# Shaping a nanobody interface against a phage head completion protein

The starting design is a 115-residue nanobody that sits across strands and loops of its target, a phage head completion protein from Streptomycetaceae. All structures and binding effects described here are computed, and none has been measured.

Target sequence: MPRHFTDFVEVYRAEIVADAYTKKRDWDDAVKVWAGSASVQPASTTEADSQERETTDIHITVFLPPTANVDSTDRLVVDGITYEVRSEPRIWRQGSLAHIYLRARRVRR

Starting nanobody: QLQLVESGGGLVQAGGSMRLSCAASRNIDKYEMGWHRQAPGKQRELVAKIYTVFIYYADSVKGRFTISRDNTKNTVYLQMNSLKVEDTAVYYCAAEHVPSLKEYWGQGTQVTVSS

Co-folded model of the target and the binder:
């Protein structure tokens, strides 16, 4: 459990736009639904390999205040880098502290 | 959709200063803004970029160039000091919409540094 939130995280949410054949999220018109201090940590690297360190798949673990507005379909922005949420956000407790916990993966072009 | 217009380029003597401006056609708070440059015969290279409080500079320009933004004017600036002949290039303003990752580019402005 991190004790200090030293990172800044923005949460973006997009609506689904559908036509006759497809349904996709409209990230062009995404809304920032929350922003604030958080803890952003690299995901475990126990399986780390120099080939696995390529920038195409970067995973992070994020702890947010319990009042943060986030869901499993959102994107996060940290230091201008865009991530997609990969897990259900869940309450994580340690003693009297409670945080939202999630994992996210960097979105590549 | 997003239009970027650079201005402020021109001819300057080595050791001199120049300020480039990039006006955006709409609010830029969801965009990572940046400057790239391309010298003749070379690949375009990133010079500086800014998103919120986060700023990056290429090593070749650190300490000489300063990027800044004015969100009320939807404008990004590049202050270039202690200019060198090797800074001669076309300078391009670029924007990346952070939630969608879409990129937008200006037409470029020529900067020529003479000795």
């Amino acid at each position: 459990m991190p004790r200090h939130f030293t990172d800044f995280v923005e949460v973006y949410r997009a609506e689904i736009v559908a036509d006759a054949y497809t349904k996709k999220r409209d990230w062009d018109d995404a809304v920032k639904v929350w922003a604030g201090s958080a803890s952003v940590q690299p995901a475990s690297t126990t399986e780390a390999d120099s080939q696995e360190r390529e920038t195409t798949d970067i995973h992070i673990t994020v702890f947010l205040p319990p009042t943060a507005n986030v869901d499993s379909t959102d994107r996060l922005v940290v230091d201008g880098i865009t991530y997609e949420v990969r897990s259900e956000p869940r309450i994580w407790r340690q003693g009297s502290l409670a945080h939202i916990y999630l994992r996210a993966r960097r979105v590549r072009r | 959709q997003l239009q970027l217009v650079e201005s402020g380029g021109g001819l300057v003597q080595a050791g001199g200063s120049m300020r480039l401006s990039c006006a955006a056609s709409r609010n830029i708070d969801k965009y990572e803004m940046g400057w790239h440059r391309q010298a003749p015969g070379k690949q375009r290279e990133l010079v500086a970029k800014i998103y919120t409080v986060f700023i990056y500079y290429a090593d070749s320009v650190k300490g000489r160039f300063t990027i800044s933004r004015d969100n009320t004017k939807n404008t990004v600036y590049l202050q270039m000091n202690s200019l060198k002949v090797e800074d001669t290039a076309v300078y391009y303003c670029a924007a990346e919409h952070v939630p969608s990752l879409k990129e937008y580019w200006g037409q470029g402005t020529q900067v020529t540094v003479s000795s």

Residues are numbered sequentially along each chain, without an antibody numbering scheme, and belong to the nanobody unless marked as the target's.

CDR3 supplies most of the contact. Its residues 96 to 103 lie over target Y12, W27, V77 and V107 and form salt bridges with target D28 and R109. CDR2 meets target E10, V77, D79 and G80, while CDR1 reaches target Y12 and A30. Each round edits the current lead, initially this design, and is judged against it.

## The three loops on the target surface

Round 1 combines Y51N and P99M. In CDR2, Y51 hydrogen-bonds to target E10 and rests against target E10, V77 and G80. In CDR3, P99 touches target Y12 and A30 and makes a backbone hydrogen bond to target R75. The pair is predicted to weaken binding greatly. No reliable pose emerges, so the loss of the aromatic ring cannot be separated from the loss of proline's rigidity.

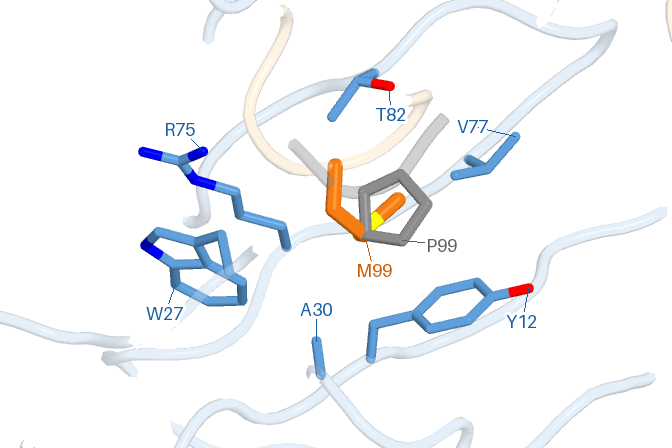
P99M near target Y12, A30 and R75, with the old side chain gray, the new one orange and target residues blue. Dashes in these pictures mark polar contacts in a single prediction; only those that persist from model to model count as bonds in the text.

Round 2 makes K30W, F54R and E96Y, one edit in each loop. K30 touches target Y12 and hydrogen-bonds to the backbone of target A30, F54 leans on target D79, and E96 pairs with target R109. Weaker binding is predicted, and the variant's placement is uncertain. Giving up a salt bridge while adding bulky rings may be the cause.

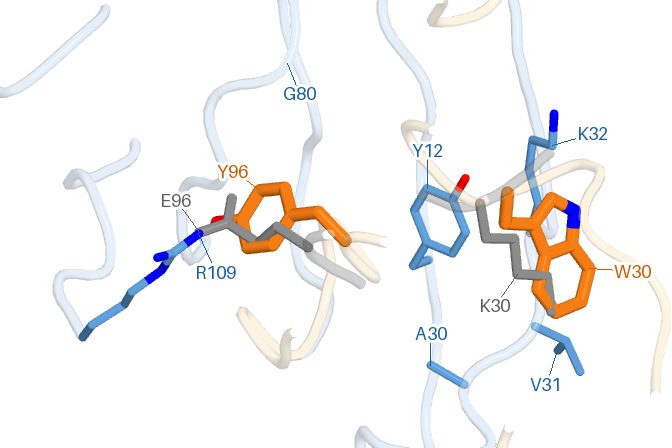
K30W and E96Y with target Y12, A30 and R109.

Round 3 tests F54Y alone, adding a hydroxyl to the CDR2 ring beside target D79. Predicted binding is essentially unchanged, and the starting design remains the current lead. Y54 keeps the contact and adds a hydrogen bond to target D79, which perhaps only repays the cost of taking both groups out of water.

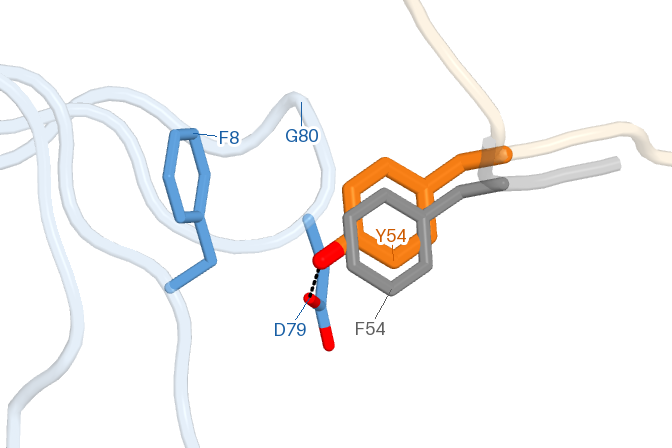
F54Y beside target F8, D79 and G80.

Round 4 makes Y56E at a CDR2 position with no lasting target contact. The edit is predicted to strengthen binding and joins the current lead. E56 has no steady partner either, so direct contacts do not explain the gain.

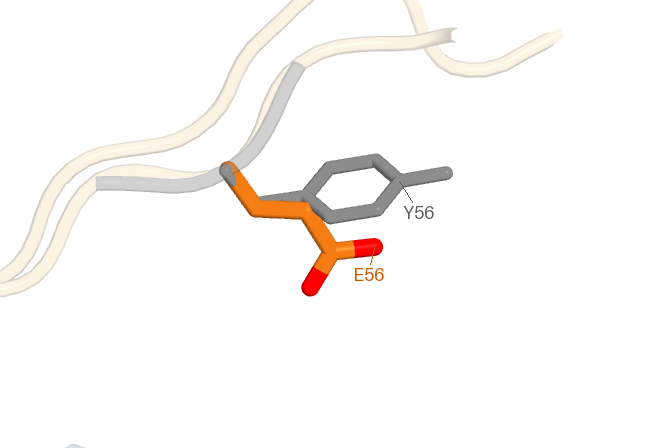
Y56E, with no target residue near enough to be drawn.

Round 5 brings together K30Y, Y51I and F54A. K30 lies against target Y12 and A30, Y51 against target E10, V77 and G80, and F54 against target D79. Predicted binding falls sharply, and the model cannot settle on a pose. Removing both CDR2 rings, along with the hydroxyl that serves target E10, plausibly leaves that loop poorly supported.

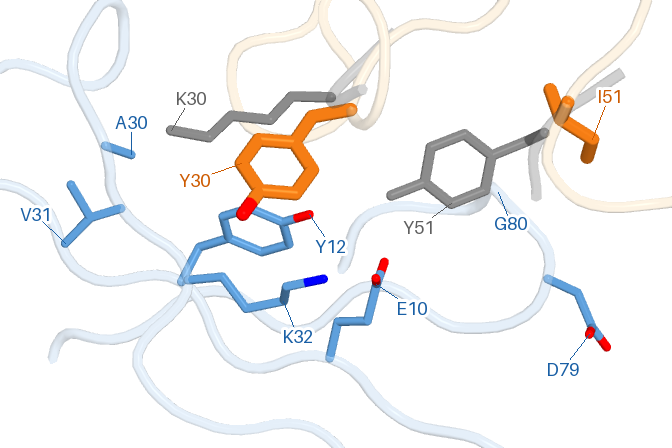
K30Y and Y51I among target E10, Y12, A30 and G80.

## CDR2 and the surface around target E10 and D79

Round 6 pairs V53T with F54Y. V53 has no stable contact, and F54 rests on target D79. Together they are predicted to strengthen binding, and both are carried forward. T53 still lacks a steady partner, Y54 stays on target D79, and E103 now packs against target R109. Since F54Y alone is neutral in round 3, the threonine or the combination may be responsible, though T53 is never tested separately.

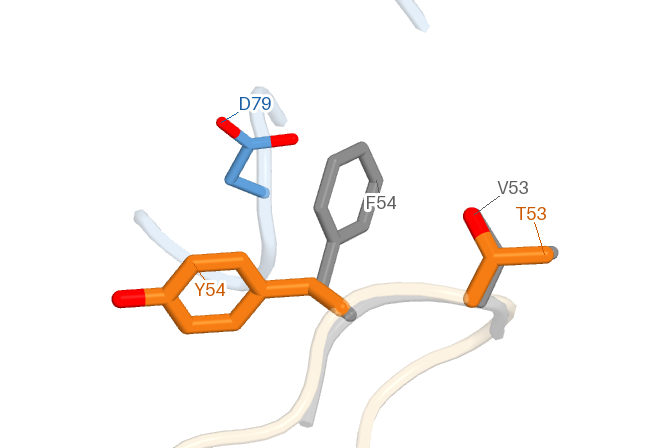
V53T and F54Y with target D79.

Round 7 makes Y51R, replacing the tyrosine that hydrogen-bonds to target E10 and covers target V77 and G80. The prediction is much weaker binding. R51 forms a salt bridge with target E10, but the ring's packing disappears, as does that of E103 on target R109. Elsewhere, D29 pairs with target K32, T53 touches target F8 and Y54 reaches target G80. A complementary charge apparently cannot substitute for a ring that supplies both a hydrogen bond and a flat nonpolar face.

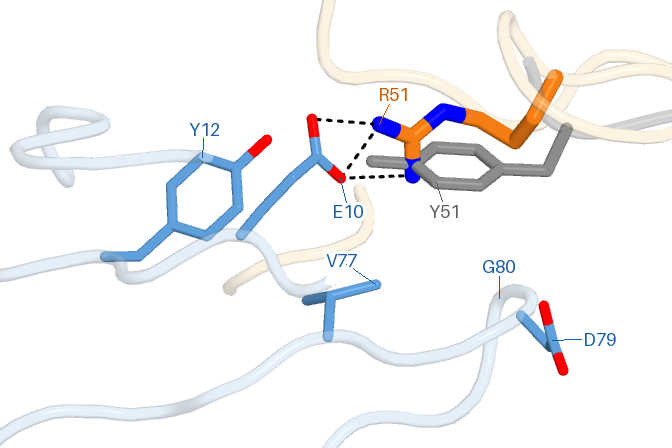
Y51R facing target E10, V77 and G80.

Round 8 combines Y54N and V98T. Y54 contacts target D79, while V98, in CDR3, sits on target V77 and hydrogen-bonds through its backbone to target T82. These edits are predicted to weaken binding. Yet the contacts persist, N54 adds a hydrogen bond to target D79, and Y51 also reaches that residue. The cost may come from losing the ring at 54 or from putting a hydroxyl against nonpolar target V77.

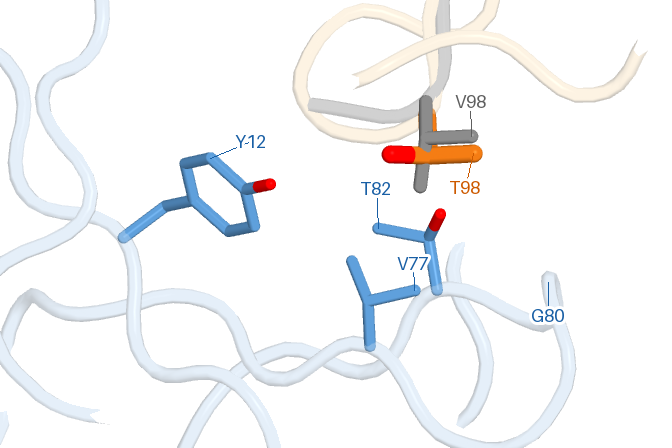
V98T near target Y12, V77 and T82.

Round 9 tries Y51Q, an amide in place of the ring over target E10, V77 and G80. A large loss of binding is predicted, with no dependable pose. Glutamine can donate a hydrogen bond, so this result, like that for arginine, suggests that the position needs tyrosine's shape too.

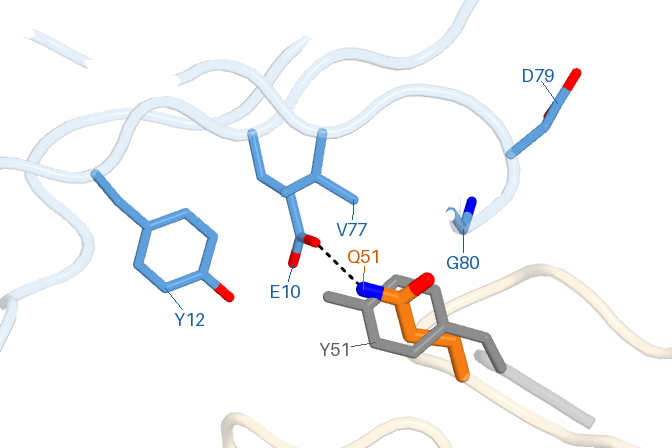
Y51Q with target E10, V77 and G80.

## The CDR3 tip and the neighboring loops

Round 10 makes P99A, where proline touches target Y12 and A30 and its backbone bonds to target R75. The edit leaves predicted binding about level and is not kept. A99 loses target A30 but holds the other contacts. Nearby, V98 touches target Y12, and H97 and S100 hydrogen-bond to target D28, the former through the target's backbone. Small adjustments of the loop seem to offset the missing ring.

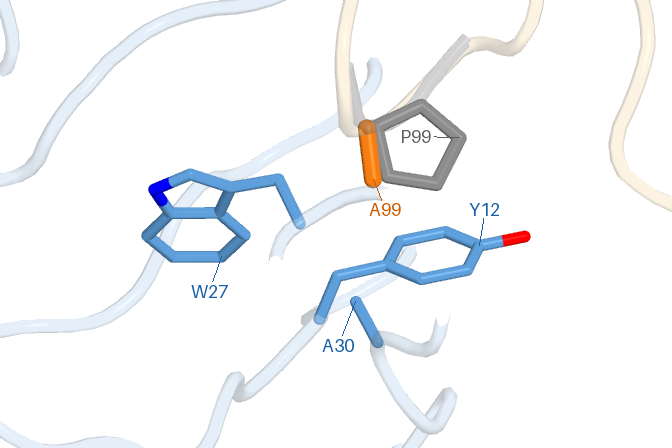
P99A beside target Y12, W27 and A30.

Round 11 combines Y51N, Y54F and S100I. Y51 spans target E10, V77 and G80, Y54 meets target D79, and S100 lies against target W27. The set is predicted to weaken binding severely and yields no trustworthy pose. Y51N is a reasonable suspect given rounds 7 and 9, but the other edits may contribute.

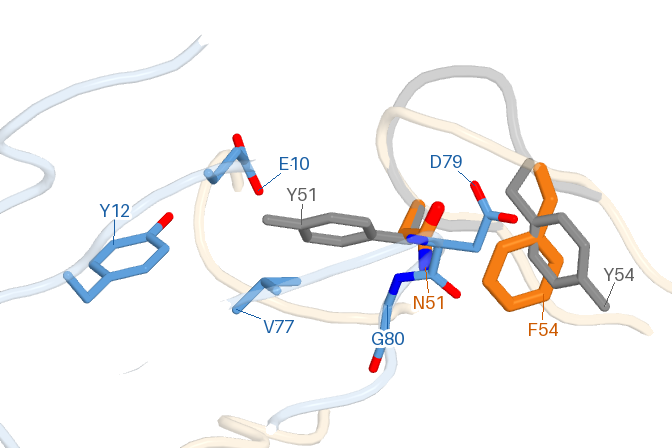
Y51N and Y54F, laid onto the earlier design's pose, with target E10, V77, D79 and G80.

Round 12 makes E32Y in CDR1, where glutamate only grazes target G80. Binding is predicted to weaken. Y32 does settle against target G80, so the contacts alone do not account for the loss. The ring may crowd its surroundings, or the negative charge may be useful.

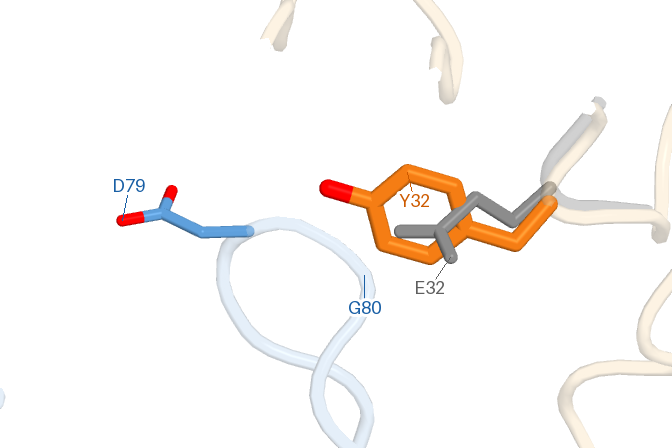
E32Y next to target D79 and G80.

## CDR3 along target Y12, V77 and V107

Round 13 enlarges three CDR3 side chains with H97F, V98L and L101F. H97 touches target D28, V98 engages target V77 and T82, and L101 lies on target V107 and R109. The combination is predicted to strengthen binding and becomes the current lead.

F97 now spreads over target Y12, D28 and A30. L98 keeps valine's contacts and adds target G80, while F101 extends its reach to target T82 and R108. S100 also packs against and hydrogen-bonds to target D28. In exchange, K30 lets go of target Y12 and A30, and Y51 leaves target G80. The larger nonpolar side chains probably fill this surface more completely, although this round cannot divide the credit.

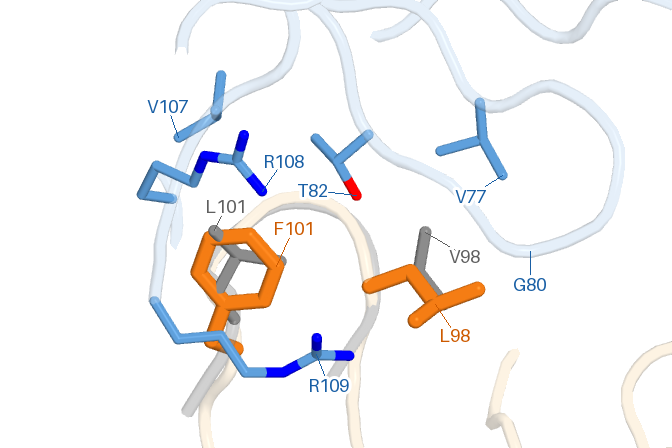
V98L and L101F against target V77, T82, V107 and R109.

Round 14 makes Y54F and L98V. Y54 rests on target D79, and L98 covers target V77 and G80, with a backbone bond to target T82. The pair is predicted to weaken binding. Both replacements keep the same partners, while Y51 shifts its packing from target E10 to target G80. A shorter side chain at 98 may change how that tyrosine sits.

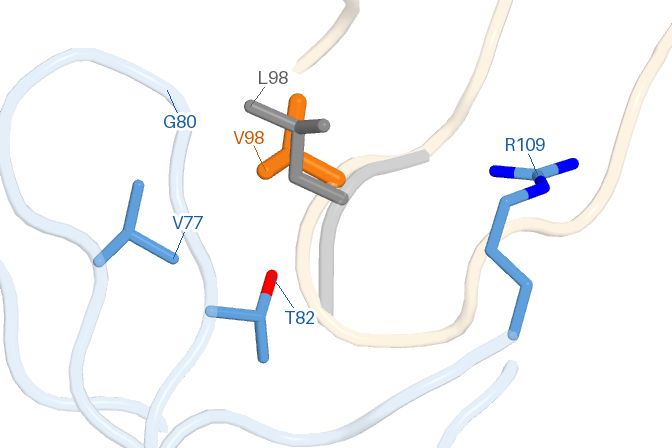
L98V among target V77, G80 and T82.

Round 15 couples Y54F with F97H, altering the ring on target D79 and the ring across target Y12, D28 and A30. Here predicted binding weakens greatly. F54 holds its contact, but H97 retains only target D28, and K102 trades packing on that residue for a salt bridge. Because phenylalanine and tyrosine at 54 perform alike in round 3, the lost coverage of target Y12 and A30 is the likelier cause.

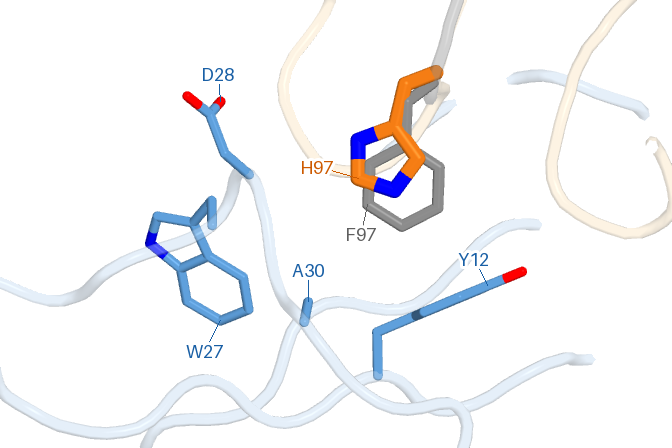
F97H near target Y12, D28 and A30.

Round 16 applies F97H and L98V together, where F97 covers target Y12, D28 and A30 and L98 engages target V77, G80 and T82. Much weaker binding is predicted, and the nanobody cannot be placed with confidence. F101 is still present, which suggests that it cannot compensate for shrinking both residues.

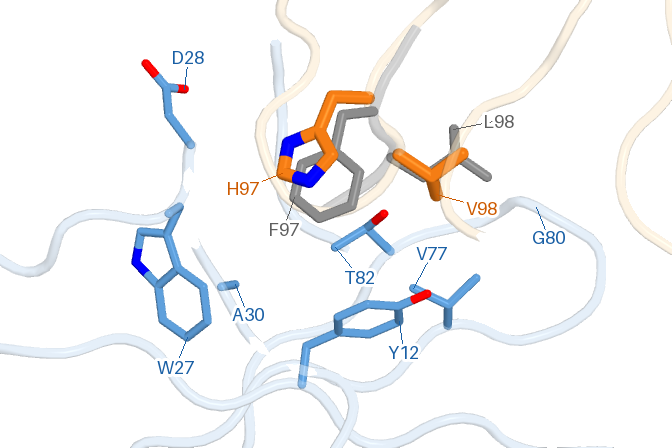
F97H and L98V with target Y12, D28, V77 and T82.

Round 17 isolates L98V, shortening the side chain on target V77 and G80. This edit alone is predicted to weaken binding, so leucine stays. V98 keeps those partners and the backbone bond to target T82, and Y51 again moves its packing from target E10 to target G80. Leucine probably fills the space better, and its removal could be enough to explain round 14.

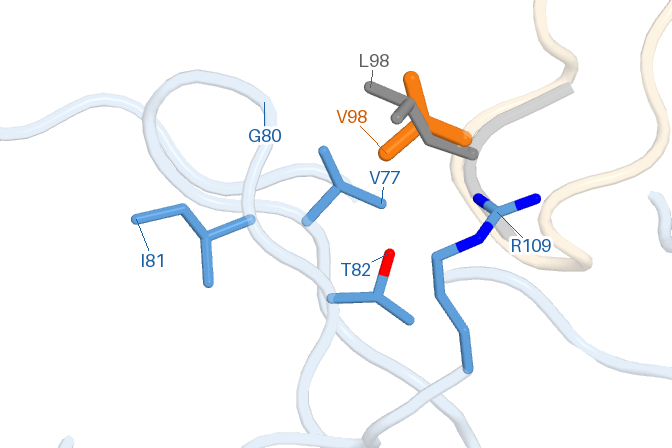
L98V beside target V77, G80, I81 and T82.

## The interface as a whole

The best design is that of round 13, carrying V53T, F54Y, Y56E, H97F, V98L and L101F. It is predicted to bind much more strongly than the start, with moderate confidence in the modelled interface.

Final nanobody: QLQLVESGGGLVQAGGSMRLSCAASRNIDKYEMGWHRQAPGKQRELVAKIYTTYIEYADSVKGRFTISRDNTKNTVYLQMNSLKVEDTAVYYCAAEFLPSFKEYWGQGTQVTVSS

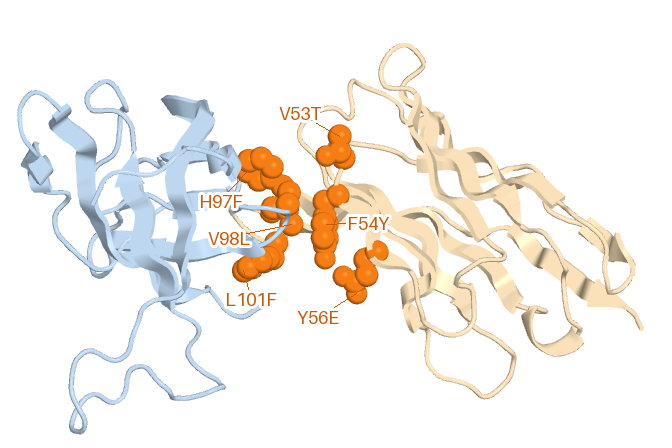
The final complex, with the target pale blue, the nanobody pale orange and side chains that differ from the start as orange spheres.

The predictions favor large nonpolar side chains in CDR3: phenylalanine at 97 over target Y12 and A30, leucine at 98 on target V77, and phenylalanine at 101 against target V107 to R109. The evidence is most direct for L98, and F101 is tested only in combination. Polar contacts surround this packing, with the backbones of L98 and P99 bonding to target T82 and R75, S100 to target D28, and E96 pairing with target R109. K49 also lies close to target R109, a possible repulsion that remains untested.

In CDR2, the predictions favor tyrosine at 51, bonding to target E10 while covering target V77, and every variant that replaces it fares far worse. An aromatic ring at 54 suits the contact with target D79. T53 and E56 belong to the favored design without steadily touching the target.

The changes to avoid, on these predictions, are replacing Y51, putting smaller or more polar residues at 97 and 98, and placing tyrosine at 32. On this surface, a new hydrogen bond or salt bridge is not expected to make up for lost packing.